# An antibody Fv against a Chloroflexota nucleotidyltransferase domain

The target is a nucleotidyltransferase domain-containing protein from Chloroflexota, possibly a single domain of it. The site combines an N-terminal helix, the loop after it and a C-terminal strand. The structures and binding effects described here may be plausible, but all are computed rather than measured.

Target sequence: MSAAQKQGVSADTLNKIVEKLVALASPSKIILFGSNARGEATPRSDLDILVIERELTTQHAEALRLGRALRHFMLPIDLVVVSETQFNRYRQVPGTVYYNSQKEGRVLYAQ

Starting Fv: VH: QVQLQESGPGLVKPSQTLSLTCTVSAYSITDDDFWNWIRQHPGKGLEWIGYINVAGYTFYNPSLKSRVTISRDTSKNQFSLKLSSVTAADTAVYYCARLGLNSPDNSWGQGTTLTVSS VL: DIQMTQSPSSLSASVGDRVTITCRASQNIRSYLAWYQQKPGKVPKPLIYSASNLYSGVPSRFSGSGSGTDFTLTISSLQPEDVATYFCHQAFSRPRTFGAGTKLELK

Backbone model:
């Protein structure tokens, strides 16, 4: 059972979200992080998802585009979208979402 | 209800480029899912060639990457495979398929046999 | 690349037998595992998606289990029409990869 499923977000729903992201973008990895990954989520917790893309021109625009595509799930989804280069640069820096997602995150999809 | 149909030549000469087209009906190739090419050699298992996704990104099997191009024509609701520099080793049944990752979406064409012979 | 290792490569069984076919992934693929049935000259037919969910129209004697790296397809009571080649497929990582297949025959 995933941490998200324990707190009311089913594994099936999470898989549908992942599939939509992979259909719309070119992710090399998708990671669940935050309270859902730690098993501490409540029904009102954000579903924190890190999307690592091979190449990324405009981080903000991509996050908005993907966020709009996920609105029909009617969940509080918090997307962080980054390039592989940015993720690799900061994955060893304590205090960043990249470090924390690597340490306590759950990999939902990997290329 | 979703239907996929492969079309193209049944015979291609060595060193030429194979060109196949998949025509999709009752579903738009830009709505969802992954639009795959898969082949099966005589008496053997299945090999994933690649796919094109909703956004138009293409992904190829590394074993074929230098020779493969997948493209789409959204106005005709078609996606296509080109495989360059074919040899006898490329003789196979070629399938197009609509596949999800972990969802039940699964539709295959009937397959088209390609023979590479001089 | 994620390798999918099926065993056995072939087996013979009698009508009514319980049949078990296994598939092992070289890396964790969570539940991104599908099972297909293929008869000679026919297109692959999907049986199971997401490791354990039956496709509509698939007889209930078929079941799937497993997650992570080890997966099993079970036919609870073999019927004559189940003679086919069975293979698994992973979609967790590109390239998508298939097992080499298990050829199931009647004794």
């Amino acid at each position: 059972m995933s941490a998200a499923q324990k707190q009311g977000v089913s594994a099936d729903t999470l898989n549908k979200i992942v599939e939509k992201l992979v259909a719309l973008a070119s992710p090399s990895k998708i990671i669940l992080f935050g309270s859902n990954a730690r098993g501490e989520a409540t029904p009102r917790s954000d579903l924190d998802i890190l999307v690592i893309e091979r190449e990324l021109t405009t981080q903000h625009a991509e996050a908005l585009r993907l966020g709009r595509a996920l609105r029909h799930f009617m969940l509080p989804i918090d997307l962080v979208v980054v390039s592989e280069t940015q993720f690799n640069r900061y994955r060893q820096v304590p205090g960043t979402v990249y470090y924390n997602s690597q340490k306590e995150g759950r990999v939902l999809y990997a290329q | 209800q979703v239907q996929l149909q492969e079309s193209g030549p049944g015979l291609v000469k060595p060193s030429q480029t194979l060109s196949l087209t998949c025509t999709v009906s009752a579903y738009s190739i830009t709505d969802d899912d992954f639009w795959n090419w898969i082949r099966q050699h005589p008496g053997k298992g299945l090999e994933w060639i690649g796919y094109i996704n909703v956004a138009g990104y293409t992904f190829y099997n590394p074993s074929l990457k230098s020779r493969v191009t997948i493209s789409r024509d959204t106005s005709k609701n078609q996606f296509s495979l080109k495989l360059s520099s074919v040899t006898a080793a490329d003789t196979a049944v070629y399938y197009c398929a609509r596949l999800g990752l972990n969802s039940p979406d699964n539709s295959w064409g009937q397959g088209t046999t390609l023979t590479v012979s001089s | 690349d994620i390798q999918m290792t099926q065993s056995p490569s072939s087996l013979s069984a009698s009508v009514g037998d319980r049949v078990t076919i296994t598939c092992r992934a070289s890396q964790n693929i969570r539940s991104y595992l599908a099972w297909y049935q293929q008869k000679p000259g026919k297109v692959p037919k999907p049986l199971i998606y997401s490791a354990s969910n039956l496709y509509s129209g698939v007889p209930s004697r078929f079941s799937g289990s497993g997650s992570g790296t080890d997966f099993t397809l079970t036919i609870s009571s073999l019927q004559p029409e189940d003679v086919a080649t069975y293979f698994c497929h992973q979609a967790f990582s590109r390239p998508r990869t298939f097992g080499a297949g298990t050829k199931l025959e009647l004794k």

HC and LC denote the binder's heavy and light chains, numbered sequentially rather than by an antibody scheme. On the target, the helical part of the site runs from Asp12 to Leu24, the loop includes Ala25 and Ser26, and the strand spans Val107 to Ala110, followed by Gln111. Each variant is built on, and compared with, the best design so far, called the working design.

## CDR-H2 and CDR-H3 along the helix and loop

As a result of HC p.Tyr57Leu, predicted affinity is neither gained nor lost to any clear degree. The CDR-H2 tyrosine lies against target Ala25 and Ser26, which leucine only grazes. Hydrogen bonds from HC Asn102 to target Glu19 and from LC Arg30 to the target Leu108 backbone also disappear. These contacts seem dispensable here, but the change offers no advantage and Tyr57 stays.

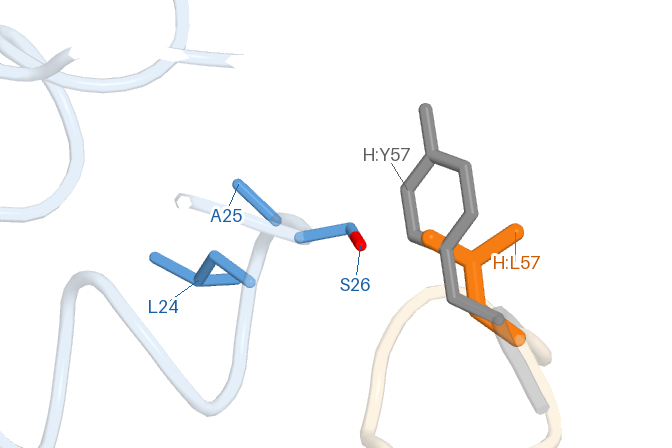
HC p.Tyr57Leu beside target Leu24, Ala25 and Ser26, with the old side chain gray, the new one orange and target residues blue. Only one of the repeated predictions is pictured each time, with dashes for its possible hydrogen bonds; some don't hold up in repeat predictions, and the text doesn't count them.

HC p.Gly100Ile, when placed in the working design, shifts predicted binding very unfavorably. The CDR-H3 glycine barely reaches target Glu19, and with isoleucine there is no reliable bound structure. A branched side chain may crowd the loop or prevent a backbone shape that glycine allows. Gly100 is kept.

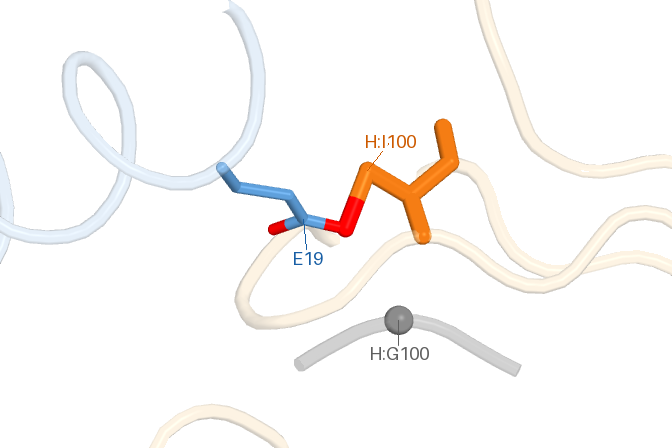
HC p.Gly100Ile near target Glu19.

## The hydrophobic patch between helix and strand

Our model estimates that HC p.Leu101Phe/LC p.Phe92Leu greatly diminishes binding. HC Leu101 in CDR-H3 rests on target Glu19, Val22 and Tyr109, and hydrogen-bonds to Glu19 through its backbone. LC Phe92 in CDR-L3 covers target Leu108, Tyr109 and Ala110. Enlarging one and shrinking the other leaves no dependable pose, so both are discarded, though their effects cannot be separated.

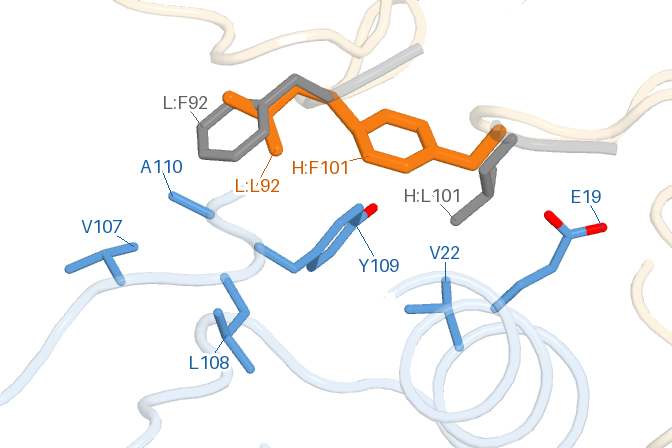
HC p.Leu101Phe/LC p.Phe92Leu laid onto the earlier pose, with target Glu19, Val22 and Val107 to Ala110.

As we read the prediction, HC p.Leu101Ile/LC p.Tyr32His/LC p.Phe92Leu is a large loss for binding. Isoleucine keeps the size of HC Leu101 but branches nearer the backbone. Histidine shortens LC Tyr32, a CDR-L1 residue in light contact with target Asn15, Val18 and Leu108, and the ring at LC 92 is again missing. The complex cannot be placed with confidence, and the variant is dropped.

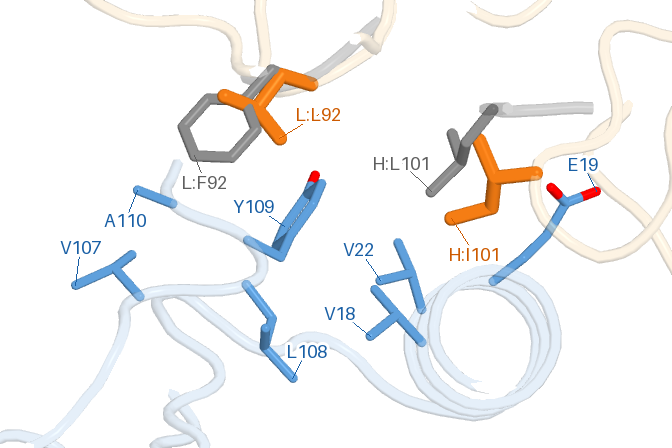
HC p.Leu101Ile and LC p.Phe92Leu overlaid on the earlier pose, with target Val18, Glu19, Val22 and Val107 to Ala110.

Should LC p.Phe92Leu be adopted alone, the target is expected to be held far more weakly. No convincing pose remains, although leucine is also hydrophobic, which suggests that the strand suits a broad, flat ring. This change could account for both preceding results, so they say little about HC 101 or LC 32. Phe92 stays.

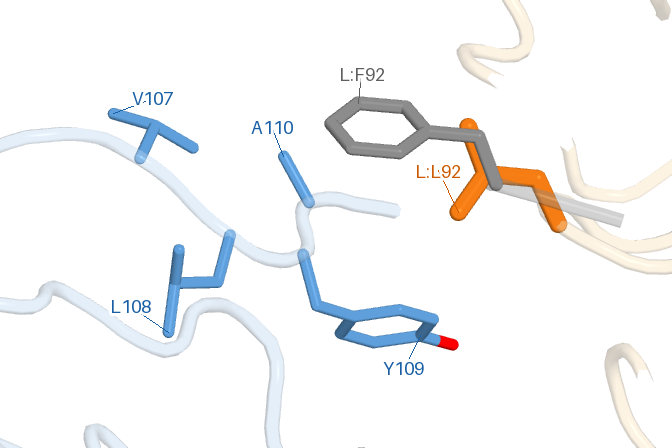
LC p.Phe92Leu against target Val107, Leu108, Tyr109 and Ala110.

With HC p.Ala55Leu/LC p.Phe92Leu, much of the predicted affinity is lost. HC Ala55 in CDR-H2 sits against target Leu24, where a larger side chain might either add contact or collide. The uncertain pose cannot tell us which, and the LC change is damaging enough by itself. Neither is retained.

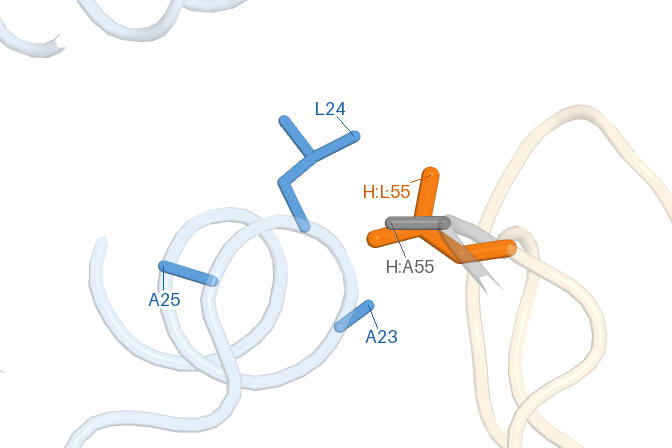
HC p.Ala55Leu beside target Ala23, Leu24 and Ala25.

Placing HC p.Asn53Val/p.Tyr57His/p.Leu101Val in the working design sharply worsens modelled binding. HC Asn53 in CDR-H2 hydrogen-bonds to the backbone of target Val22, Ala23 and Ala25 at the end of the helix, which a valine side chain cannot do. The other changes shorten the residues lying on target Ala25 and Ser26 and on Val22 and Tyr109. Any of these could contribute to the lack of a trustworthy pose, and the set is rejected.

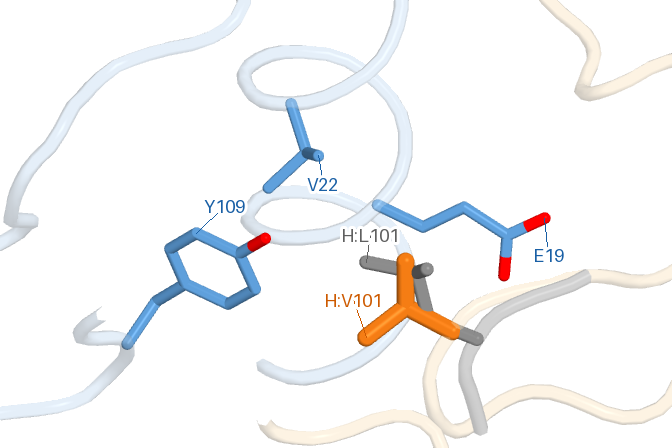
HC p.Leu101Val with target Glu19, Val22 and Tyr109.

Our model estimates that HC p.Tyr51Phe/LC p.Ser50Thr weakens binding severely. HC Tyr51 in CDR-H2 only brushes target Val22 and Tyr109, as LC Ser50 in CDR-L2 does target Asn15. Removing a hydroxyl and adding a methyl group are modest changes, yet no reliable complex emerges. The contacts do not explain this, and both original residues stay.

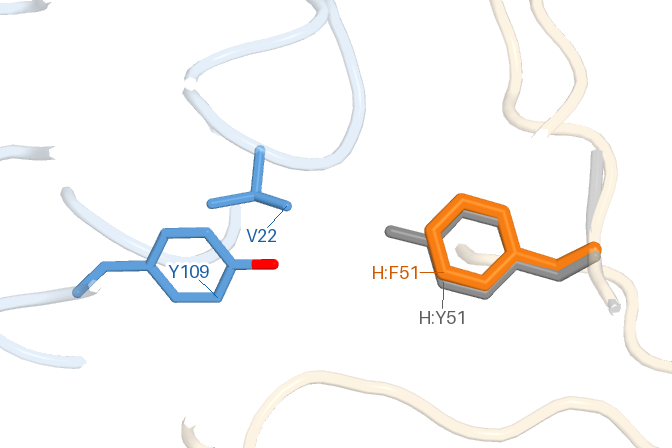
HC p.Tyr51Phe laid onto the earlier pose, near target Val22 and Tyr109.

In our reading, LC p.Phe92Thr is a major loss for predicted binding. Threonine is small and partly polar, with little surface to lay across target Leu108 to Ala110. Like leucine, it gives no secure pose, supporting the inference that the ring matters. The starting Fv remains the working design.

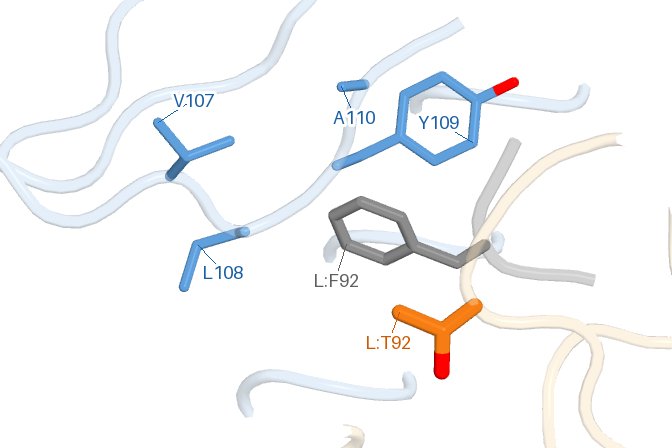
LC p.Phe92Thr against target Val107 to Ala110.

## CDR-L1 at the strand

Should LC p.Arg30Leu be adopted, the target is predicted to be held more tightly. Arginine lies on target Leu108 and hydrogen-bonds to its backbone and to target Asn15, whereas leucine makes only glancing contact with target Val107 to Tyr109.

The pose also shifts. HC Asp105 gains a salt bridge to target Lys16 and the HC Asn102 backbone bonds to target Asn15, although HC Arg98 now approaches the like-charged Lys16. HC Asn53 loses its bonds to target Val22 and Ala25, and HC Val54 its backbone bond to Ala23. The benefit may therefore come from reseating the Fv more than from leucine's own contacts. This variant becomes the working design.

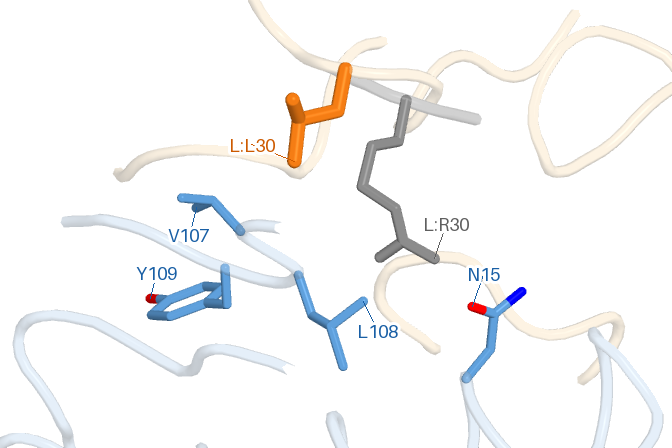
LC p.Arg30Leu with target Asn15, Val107, Leu108 and Tyr109.

HC p.Phe34Ala/LC p.Leu30Tyr results in a steep fall in predicted affinity. HC Phe34 in CDR-H1 covers target Glu19, Val22 and Ala23, and alanine may leave a gap over that face of the helix. Tyrosine meanwhile adds bulk beside the strand. Without a credible pose neither can be singled out, and the pair is set aside.

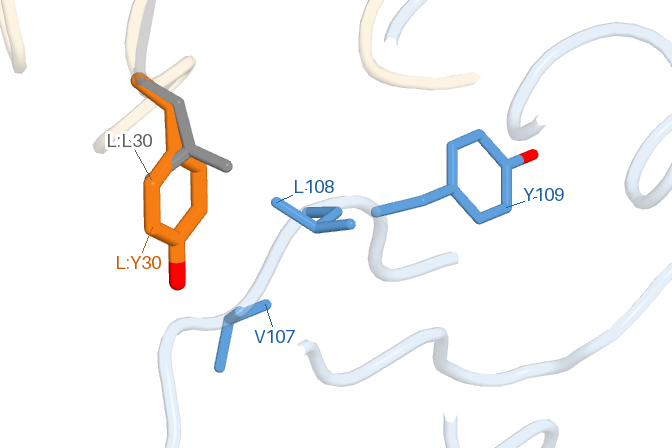
LC p.Leu30Tyr overlaid on the earlier pose, with target Val107, Leu108 and Tyr109.

## The loops around the helix

HC p.Asp32Trp/HC p.Asn53Glu/LC p.Phe92Leu, introduced into the working design, moves computed binding strongly in the unfavorable direction. In CDR-H1, HC Asp32 lies against target Lys20, while tryptophan spreads over Lys16, Lys20 and Phe73 without offering a complementary charge. HC Glu53 still touches target Ala23 but loses the bond to its backbone, as expected if a carbonyl there needs a donor.

LC Leu92 keeps the contact with target Ala110 and adds contact and a backbone hydrogen bond with Tyr109. Elsewhere, the salt bridge from HC Asp105 to target Lys16 goes, as do the like-charge pairings of HC Arg98 and Asp105. The new contacts evidently do not offset the losses, and the variant is discarded.

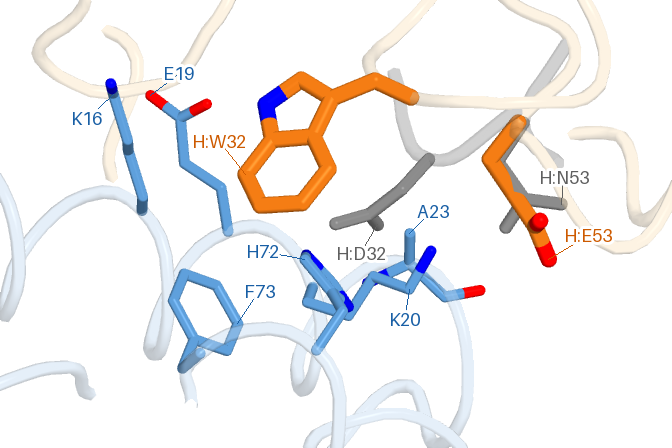
HC p.Asp32Trp/p.Asn53Glu with target Lys16, Glu19, Lys20, Ala23, His72 and Phe73.

Our model estimates that HC p.Asp32Asn/p.Gly100Asp cuts binding drastically. Asparagine removes the negative charge beside target Lys20, while aspartate introduces one near target Glu19 and replaces the flexible glycine. Both look electrostatically unhelpful, but there is no dependable structure to confirm it. Neither is carried forward.

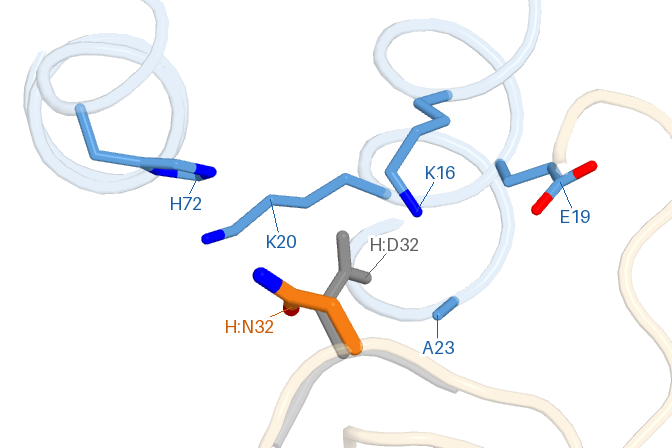
HC p.Asp32Asn laid onto the earlier pose, among target Lys16, Glu19, Lys20, Ala23 and His72.

We see HC p.Phe59Asn/LC p.Leu30Ile/LC p.Tyr49Arg as a large predicted loss for binding. HC Phe59 in CDR-H2 now only skims target Ser26, and LC Leu30 only skims the strand. Framework residue LC Tyr49 rests on target Asp12 and hydrogen-bonds to it. Arginine could in principle pair with that acid, but the pose is unresolved and the cause unclear. The working design stands.

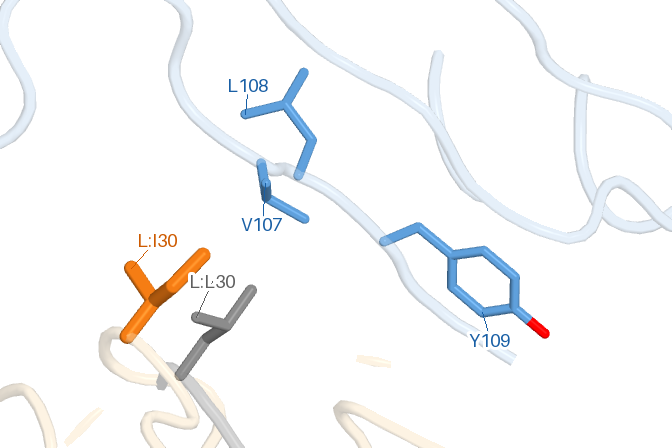
LC p.Leu30Ile beside target Val107, Leu108 and Tyr109.

Were HC p.Phe34Trp/HC p.Gly100Ile/LC p.Asn53Asp adopted, the modelled hold on the target would be much weaker. Tryptophan enlarges the ring over target Glu19, Val22 and Ala23, and CDR-L2 gains an acid where LC Asn53 just reaches target Asp12. No reliable pose results. Isoleucine at HC 100 is already very unfavorable alone in the starting Fv, so the other changes cannot be judged. All are dropped.

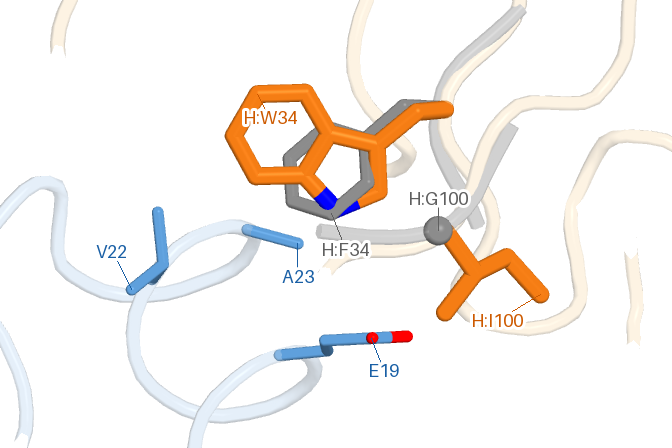
HC p.Phe34Trp/p.Gly100Ile overlaid on the earlier pose, with target Glu19, Val22 and Ala23.

As a result of HC p.Phe34Leu/HC p.Thr58Ile/LC p.Asn53Lys, predicted affinity is gained. HC Leu34 keeps the hydrophobic contact with target Val22 and Ala23 but no longer lies on the charged Glu19. LC Lys53 turns a faint contact with target Asp12 into a salt bridge. HC 58 in CDR-H2 has no steady target contact before or after.

The bonds from HC Asn53 and Val54 to the target backbone around Ala23 return. HC Asp33 no longer sits close to target Glu19, nor HC Arg98 to target Lys16, though the salt bridge from HC Asp105 to Lys16 is lost. Better charge matching and a better seat on the helix are plausible explanations, but no single change can take the credit. All three enter the working design.

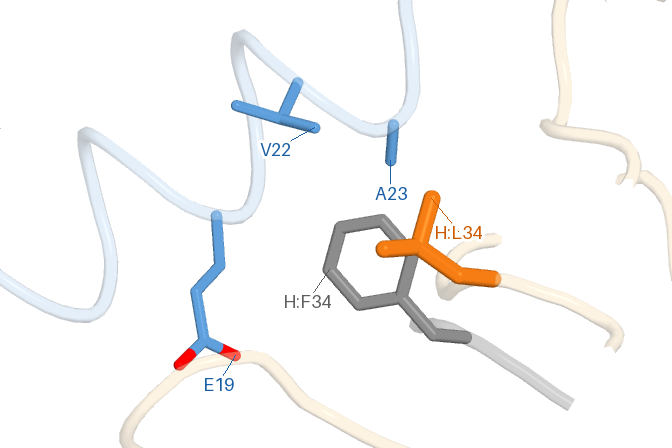
HC p.Phe34Leu against target Glu19, Val22 and Ala23.

HC p.Asp33Ser/p.Val54Ala, when placed in the working design, shifts predicted binding favorably. HC 33 in CDR-H1 barely meets target Ala23 as either residue, but serine removes an acid from the neighborhood of target Glu19. In CDR-H2, HC Ala54 gives up valine's packing on target Ala23 and Leu24 while keeping its backbone bond to Ala23, and HC Ala55 gains a backbone bond to the same residue. The smaller side chain may let the loop settle closer, although the changes are not tested separately. Both are kept.

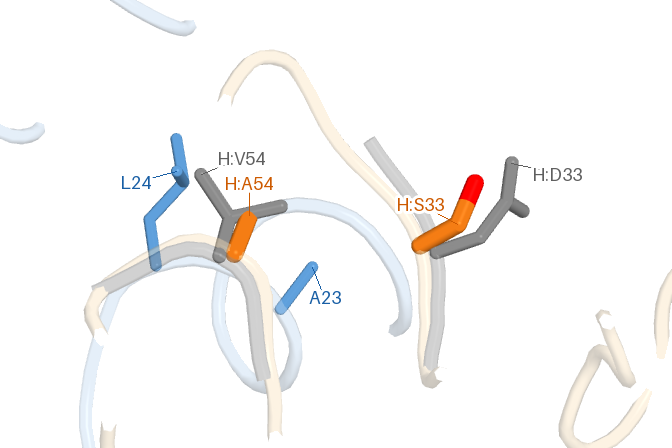
HC p.Val54Ala/p.Asp33Ser beside target Ala23 and Leu24.

## The whole interface

The best design overall carries HC p.Asp33Ser/p.Phe34Leu/p.Val54Ala/p.Thr58Ile and LC p.Arg30Leu/p.Asn53Lys. It is predicted to bind far better than the starting Fv, with a confidently modelled interface.

Final Fv: VH: QVQLQESGPGLVKPSQTLSLTCTVSAYSITDDSLWNWIRQHPGKGLEWIGYINAAGYIFYNPSLKSRVTISRDTSKNQFSLKLSSVTAADTAVYYCARLGLNSPDNSWGQGTTLTVSS VL: DIQMTQSPSSLSASVGDRVTITCRASQNILSYLAWYQQKPGKVPKPLIYSASKLYSGVPSRFSGSGSGTDFTLTISSLQPEDVATYFCHQAFSRPRTFGAGTKLELK

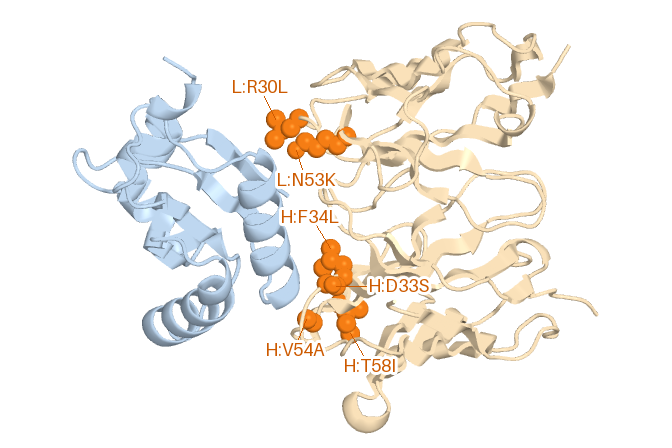
The final complex, with the target pale blue, the binder pale orange and side chains that differ from the start as orange spheres.

## What the target wants from a binder

At the end of the target helix, the predictions favor hydrogen bonds to the backbone from Val22 to Ala25, supplied by the amide of HC Asn53 and the backbones of the small HC Ala54 and Ala55. Beside these, leucines at HC 34 and HC 101 cover target Val22, with Leu101 also reaching Tyr109. Target Glu19 takes hydrogen bonds from the HC Leu101 backbone and from HC Ser103. The best design pairs opposite charges at the edges, HC Asp32 with target Lys20 and LC Lys53 with target Asp12, though neither is tested in isolation.

Along the strand, the predictions favor phenylalanine at LC 92, packed on target Ala110, and leucine over arginine at LC 30. LC Tyr32 bonds to the target Leu108 backbone, and LC Arg94 to target Tyr109 and Gln111.

The clearest changes to avoid are leucine or threonine at LC 92 and isoleucine in place of HC Gly100. Combinations that remove the HC Asn53 amide or add acid near target Glu19 or Asp12 also fare poorly in the predictions, though that evidence is less direct.